Redesigning a minibinder against an imm11 family protein

The target is an imm11 family protein from Sphingomonas astaxanthinifaciens, or possibly one domain of it.

Target sequence: MVCFLSCSNPYGESVGTPIVDDPRAAPLLEMAFADPEEVSWKAKLKNVVQMKQGYRVDPGSAPKAIEWGSTKFPLPDIISNQQVLAVCDRFRLLVEHFEPNVHQFIPVDVKIAGHAGPVATYYWFVVCRRIDSVDPDSTTFKWELDYTGQDGFWSDYELDGARLIFSDAKAAGHHVWMDPHVLTLNSPLCSEEFGRAALAGNFSGLNVTPRETV

Starting binder sequence: SKKRRLKRLAKEMFSRLKPIVDRYKAGEISEDEFEDETRQVLNDMLAKYNGDPYLRAIYHRSLKELLK

Folding the sequences together gives this model.
Amino acid sequence: MVCFLSCSNPYGESVGTPIVDDPRAAPLLEMAFADPEEVSWKAKLKNVVQMKQGYRVDPGSAPKAIEWGSTKFPLPDIISNQQVLAVCDRFRLLVEHFEPNVHQFIPVDVKIAGHAGPVATYYWFVVCRRIDSVDPDSTTFKWELDYTGQDGFWSDYELDGARLIFSDAKAAGHHVWMDPHVLTLNSPLCSEEFGRAALAGNFSGLNVTPRETV
Amino acid sequence: SKKRRLKRLAKEMFSRLKPIVDRYKAGEISEDEFEDETRQVLNDMLAKYNGDPYLRAIYHRSLKELLK
């Protein structure tokens, strides 16, 4: 079994608002990759947030602050914008415990309206591993081509009761990754072991959703 | 229903993308301008519909149809 990692706050993905007033920073959709020559089709898919593509990003281009915008809910351990997670230090340490020096954690100051300065340091959680982890023989999702015809993705568009099934063998030995072909969910995936540890850590704002494997 | 919701999203996506694709086919904008403008449509719709998980699939389907 594998799990999706997502934000579970009641405002969804747009509750945390990135602040892009540092001259080196860019909006999430305009960030730079650390090594653009290793990104196989980045120019055709600039419409995918670079932090979610499973490649390393240029940390200097990341927004340096994020504003927590809720008046009803206290700052959770996990906040998000455009499905990119900004995580507390305790979550960062959990990931580093399982996979030291694999992923990027880019510091970001958390601001709350009515406070004179940042109230915490969180981290943009950039998953830096790509695994084509779907099992094509078992899944009932359809392989659809992107508009370029050069690659595709797994989709349940216009399907009822379709099942997205992952491969234990393809994920074996890894704990956190992005699947580049699962565009409709576009969330980090994790091992069952990591998922259980994340649930046991009781991180507010984190959702851990189990997914079927073969 | 999922089917009715997807139809509404697809109709709106198609209508927003069509003028951009028409200008691209007419040679009025470059490939880079086309990618930037269509990306902005997707981002605006993601913001409007709270990151609906089907919008990226709808985007690709709409562009494939319009680029025929």

Every statement about structure and binding here comes from computation, not from experiment.

Q: The binder's Asp36, in helix 2, has no lasting contact with the target. What does the swap D36S do?

A: The mutant ranks about level with the starting design, which is retained. Ser36 finds no lasting partner either, so the charge seems to matter little in this design.

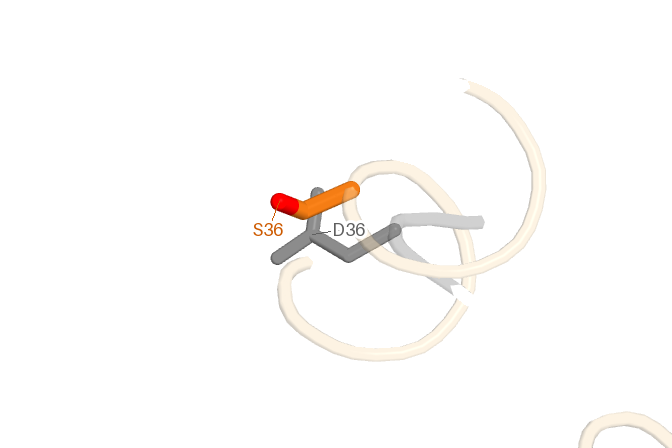
D36S, with the old side chain in gray and the new in orange; target residues, blue in close-ups, are too distant to appear here. The close-ups each come from a single predicted structure, whose polar contacts are dashed; the text goes by what most predictions agree on, which may be fewer bonds.

Q: Tyr59, in the binder's helix 3, rests against the target's Tyr147. How does Y59W fare?

A: It ranks about the same, and Tyr59 stays. Trp59 also lies against Tyr147, suggesting that either aromatic ring can supply this contact.

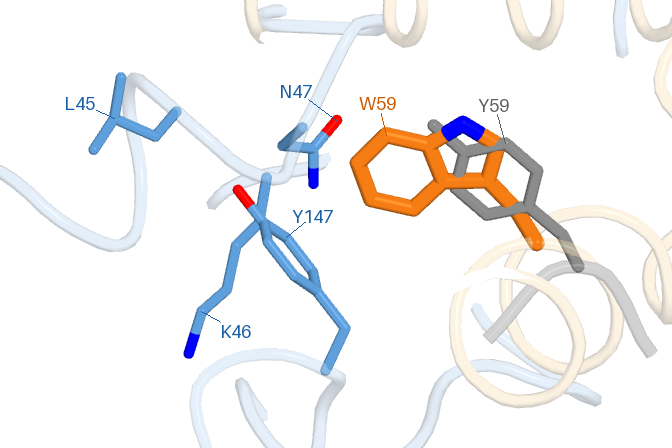
Y59W beside target residues Leu45, Lys46, Asn47 and Tyr147.

Q: Near the end of binder helix 3, Leu67 only grazes the target's Tyr147. What comes of L67Y?

A: This mutant is a poorer predicted binder and is dropped. Tyr67 actually makes fuller contact with Tyr147, so the contacts do not explain the decline.

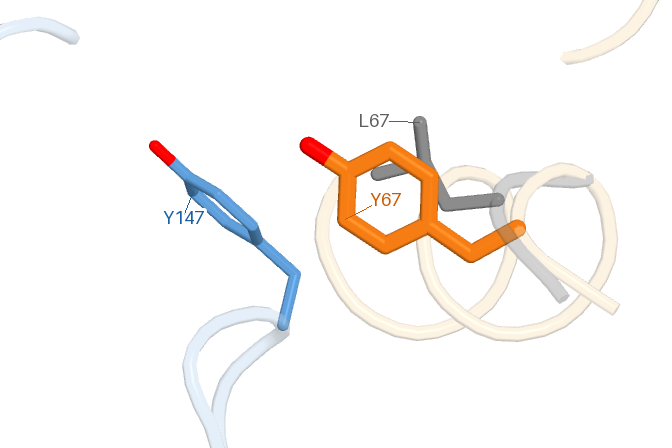
L67Y beside the target's Tyr147.

Q: The binder's Arg61, in helix 3, forms salt bridges with target residues Glu144 and Glu158 and leans on Tyr157. What happens with R61W?

A: The design ranks far worse, so Arg61 stays. The mutant cannot be placed reliably on the target, leaving its contacts unknown. Tryptophan has no charge to pair with the glutamates, and its rigid bulk may also fit badly.

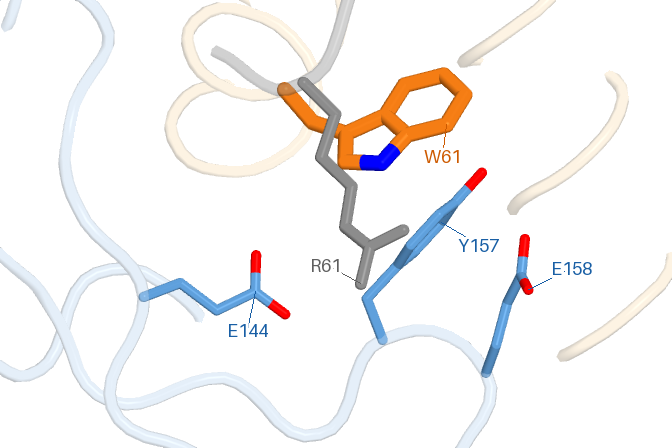
R61W with target residues Glu144, Tyr157 and Glu158.

Q: Leu6, in binder helix 1, sits against the target's Tyr157. How does L6A compare?

A: It ranks worse and is set aside. Ala6 scarcely reaches Tyr157, and the binder shifts. Its Lys2 loses a salt bridge and a backbone hydrogen bond with the target's Asp156, its Ala57 meets Tyr157, and its Arg61 approaches the target's like-charged Lys142. Leucine's bulk probably helps hold the binder in position.

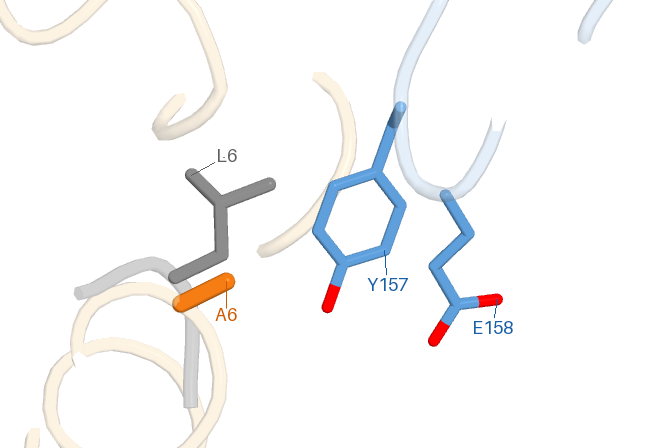
L6A with target residues Tyr157 and Glu158.

Q: Arg39, in binder helix 2, has no consistent partner on the target. What is the effect of R39A?

A: The mutant ranks better and becomes the best design so far, so later mutants carry Ala39. Alanine has no consistent partner here either, and direct contacts do not account for the gain. One possibility is that removing a long, positive side chain eases the approach to the target's nearby Lys46.

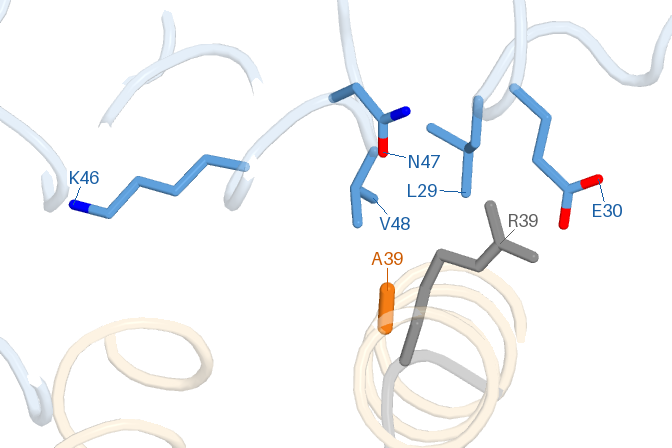
R39A near target residues Leu29, Glu30, Lys46, Asn47 and Val48.

Q: The binder's Lys2, in helix 1, hydrogen-bonds to the backbone of target residues Asp156 and Leu159 and forms a salt bridge with Asp156. Where does K2R rank?

A: It is about even with the best design so far, which keeps Lys2. Arg2 preserves the hydrogen bonds but not the salt bridge. Binder residues Arg61 and Leu67 also lose their packing against the target's Glu158 and Tyr147, respectively. The backbone bonds may be the main job at position 2.

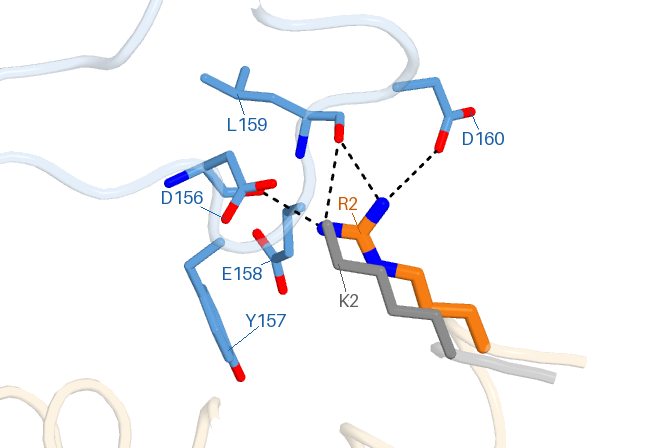
K2R alongside the target stretch from Asp156 to Asp160.

Q: Leu63, in binder helix 3, lies against the target's Tyr147. What follows from L63E?

A: The result is a far poorer predicted binder, and the swap is discarded. No dependable model of the complex emerges. A likely cause is that glutamate, which is costly to strip of water, cannot replace a nonpolar side chain against an aromatic ring.

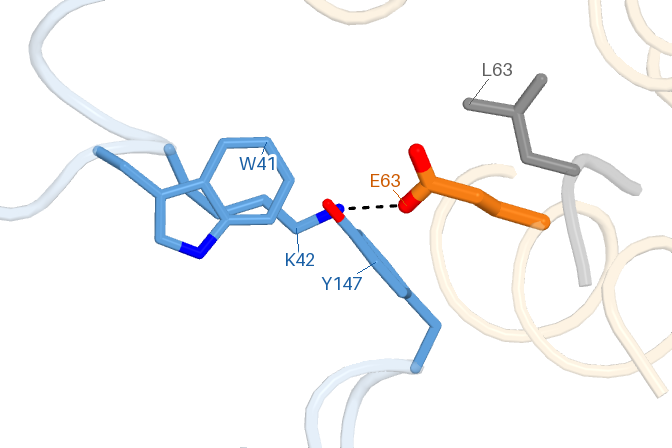
L63E with target residues Trp41, Lys42 and Tyr147.

Q: L6I exchanges the binder's Leu6, which contacts the target's Tyr157, for its isomer. How does this mutant do?

A: It ranks worse, and Leu6 remains. Ile6 still meets Tyr157. Elsewhere, binder Asp36 gains contact with target Lys46, binder Arg56 hydrogen-bonds to the backbone of target Asn47, and binder Leu67 leaves target Tyr147. These mixed changes give no clear cause, though together with L6A the result suggests that both size and shape matter here.

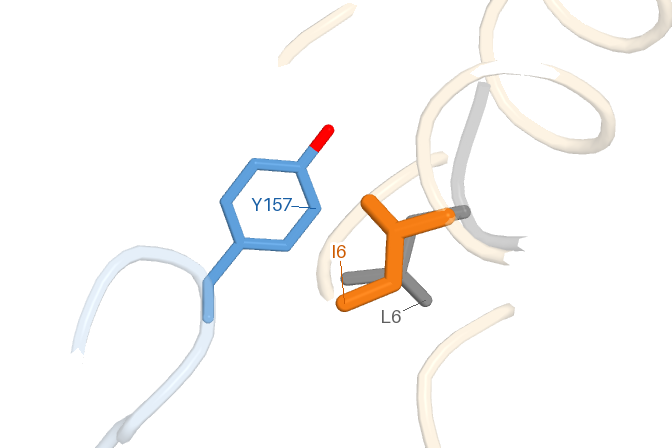
L6I beside the target's Tyr157.

Q: In the best design so far, Arg61 pairs with the target's Glu144 and Glu158 and lies along Tyr157 and Glu158. What does R61E do?

A: This swap ranks far worse and is not kept. Glu61 still contacts Tyr157, but the salt bridges are gone and its negative charge sits near Glu144. Since neutral tryptophan also fares badly, positive charge is probably what this acidic patch needs.

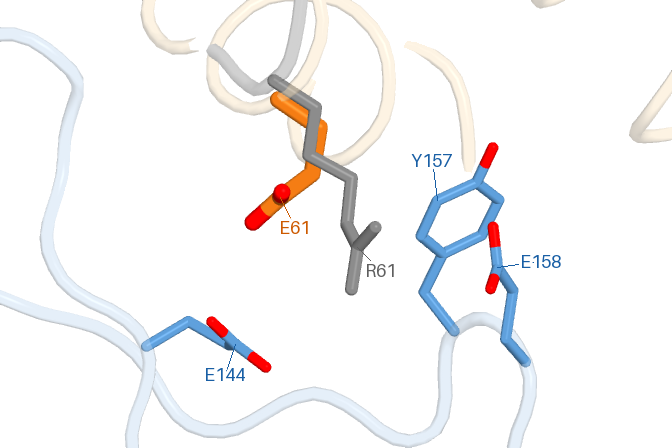
R61E with target residues Glu144, Tyr157 and Glu158.

Q: The binder's Leu67 now rests against the target's Tyr147. How does L67E turn out?

A: It gives a poorer predicted binder, so Leu67 stays. Glu67 only brushes Tyr147, and binder Pro53 loses contact with target Thr184. Reduced nonpolar contact may contribute, although the L67Y result suggests that touching Tyr147 is not enough by itself.

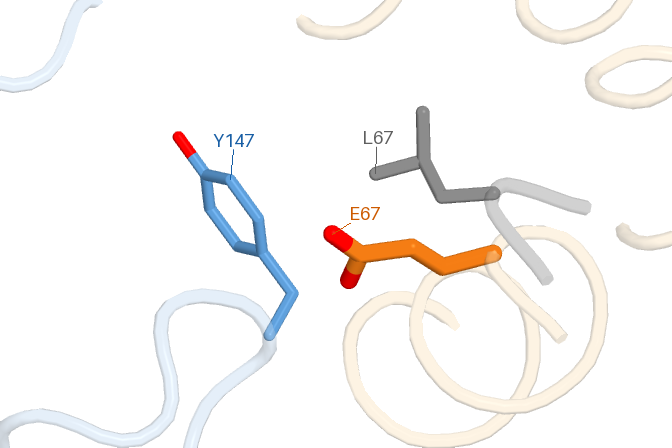
L67E beside the target's Tyr147.

Q: Pro53, in the binder loop before helix 3, touches the target's Thr184. What happens with P53A?

A: The ranking is essentially unchanged, and the swap is not carried forward. Ala53 keeps the Thr184 contact, while binder Arg61 loses its packing against target Glu158. Proline's ring appears dispensable here.

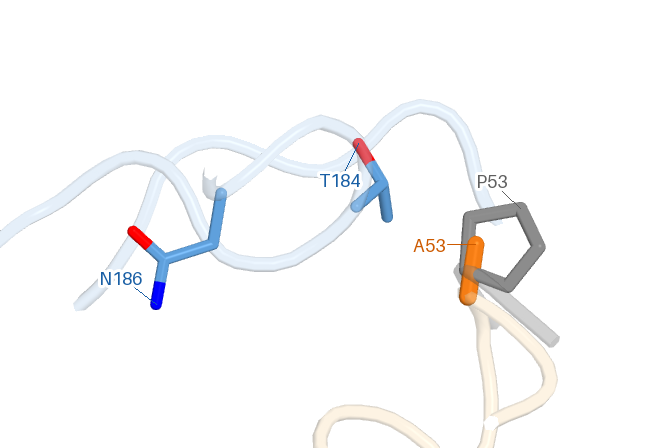
P53A with target residues Thr184 and Asn186.

Q: Arg56, in binder helix 3, leans on the target's Leu183. How does R56K compare?

A: The two versions rank about equally, and Arg56 is retained. Lys56 still contacts Leu183 and lies near the target's positive Lys52. Binder Asp36 gains contact with target Lys46, while binder Arg61 loses its packing against target Glu158. Either long side chain seems able to cover Leu183.

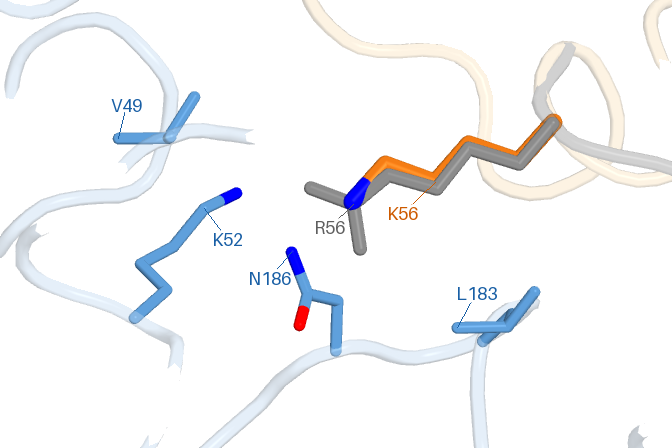
R56K among target residues Val49, Lys52, Leu183 and Asn186.

Q: Ala57, in binder helix 3, sits against the target's Phe153. What comes of A57V?

A: The mutant is a better predicted binder and becomes the best design so far, carrying both R39A and A57V. Val57 keeps the Phe153 contact and also reaches the target's Tyr157. Its extra methyl groups probably fill nonpolar space between the two rings.

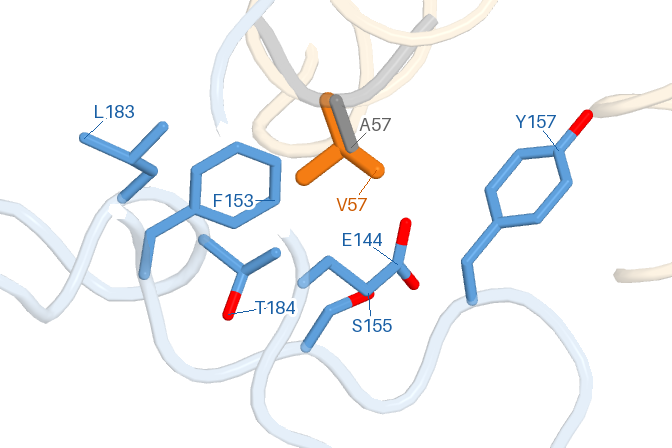
A57V among target residues including Phe153, Ser155, Tyr157 and Leu183.

Q: Glu31, in binder helix 2, makes no persistent contact with the target. Where does E31R rank?

A: It roughly ties with the best design so far, which keeps Glu31. Arg31 merely skims the target's Tyr147 and Thr148, so the position is probably too peripheral for a charge reversal to matter.

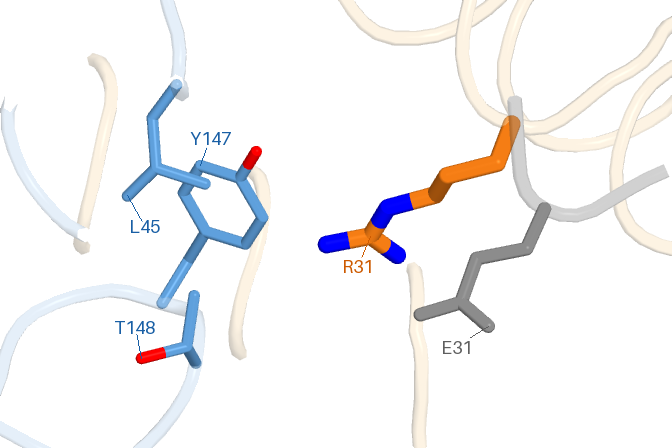
E31R near target residues Leu45, Tyr147 and Thr148.

Q: His60, in binder helix 3, contacts the target's Asp146, Tyr147 and Phe153 and hydrogen-bonds to the Tyr147 backbone. What is the effect of H60P?

A: The mutant ranks far worse, and His60 stays. Pro60 keeps only the Phe153 contact. Binder residues Tyr59 and Leu63 come away from Tyr147, and binder Asp36 loses a salt bridge it now has with target Lys46, although binder Arg56 gains a hydrogen bond to target Gln83. Proline cannot donate histidine's hydrogen bond and probably distorts the helix, which would explain the wider losses.

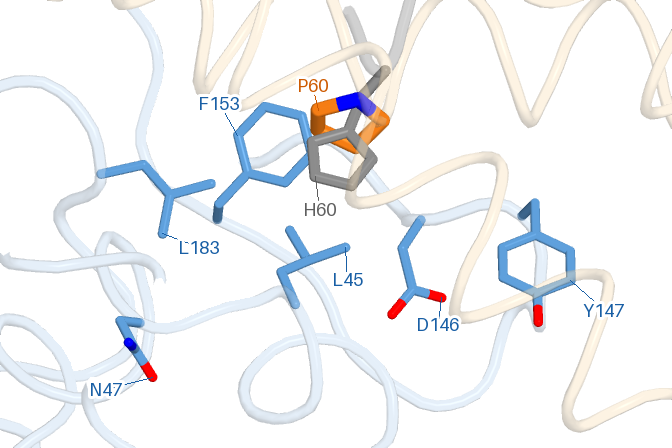
H60P among target residues including Asp146, Tyr147 and Phe153.

The best design overall combines R39A and A57V. It ranks far better than the starting design, and its interface is predicted with confidence.

Final binder sequence: SKKRRLKRLAKEMFSRLKPIVDRYKAGEISEDEFEDETAQVLNDMLAKYNGDPYLRVIYHRSLKELLK

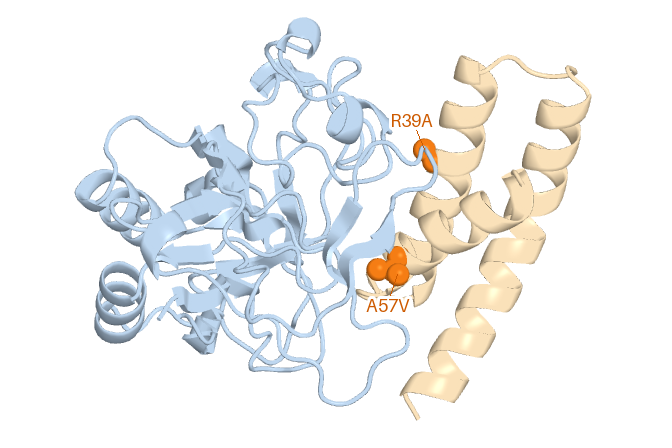
The final complex, with the target in pale blue, the binder in pale orange and the changed side chains, Ala39 and Val57, as orange spheres.

The predictions favor a binder whose helix 3 covers the target's aromatic Tyr147, Phe153 and Tyr157 while pairing with the neighboring glutamates. On that helix they favor positive Arg61 for the salt bridges, His60 for packing and a bond to the target backbone, nonpolar Leu63, and valine over alanine at position 57. Tyrosine and tryptophan serve equally at position 59. The binder's Tyr54, Ile58 and Lys64 also line the interface, but no swap tests them.

Around this core, the predictions prefer leucine to the alternatives tried at binder positions 6 and 67, and alanine to arginine at position 39, where it contacts the target's Lys46 in the final model. Lysine or arginine suits binder positions 2 and 56, and positions 31, 36 and 53 tolerate the swaps tried, although D36S predates the Asp36 salt bridge. The changes most harmful to predicted binding, and so the ones to avoid, are loss of the positive charge at binder position 61, an acid at 63 and proline at 60.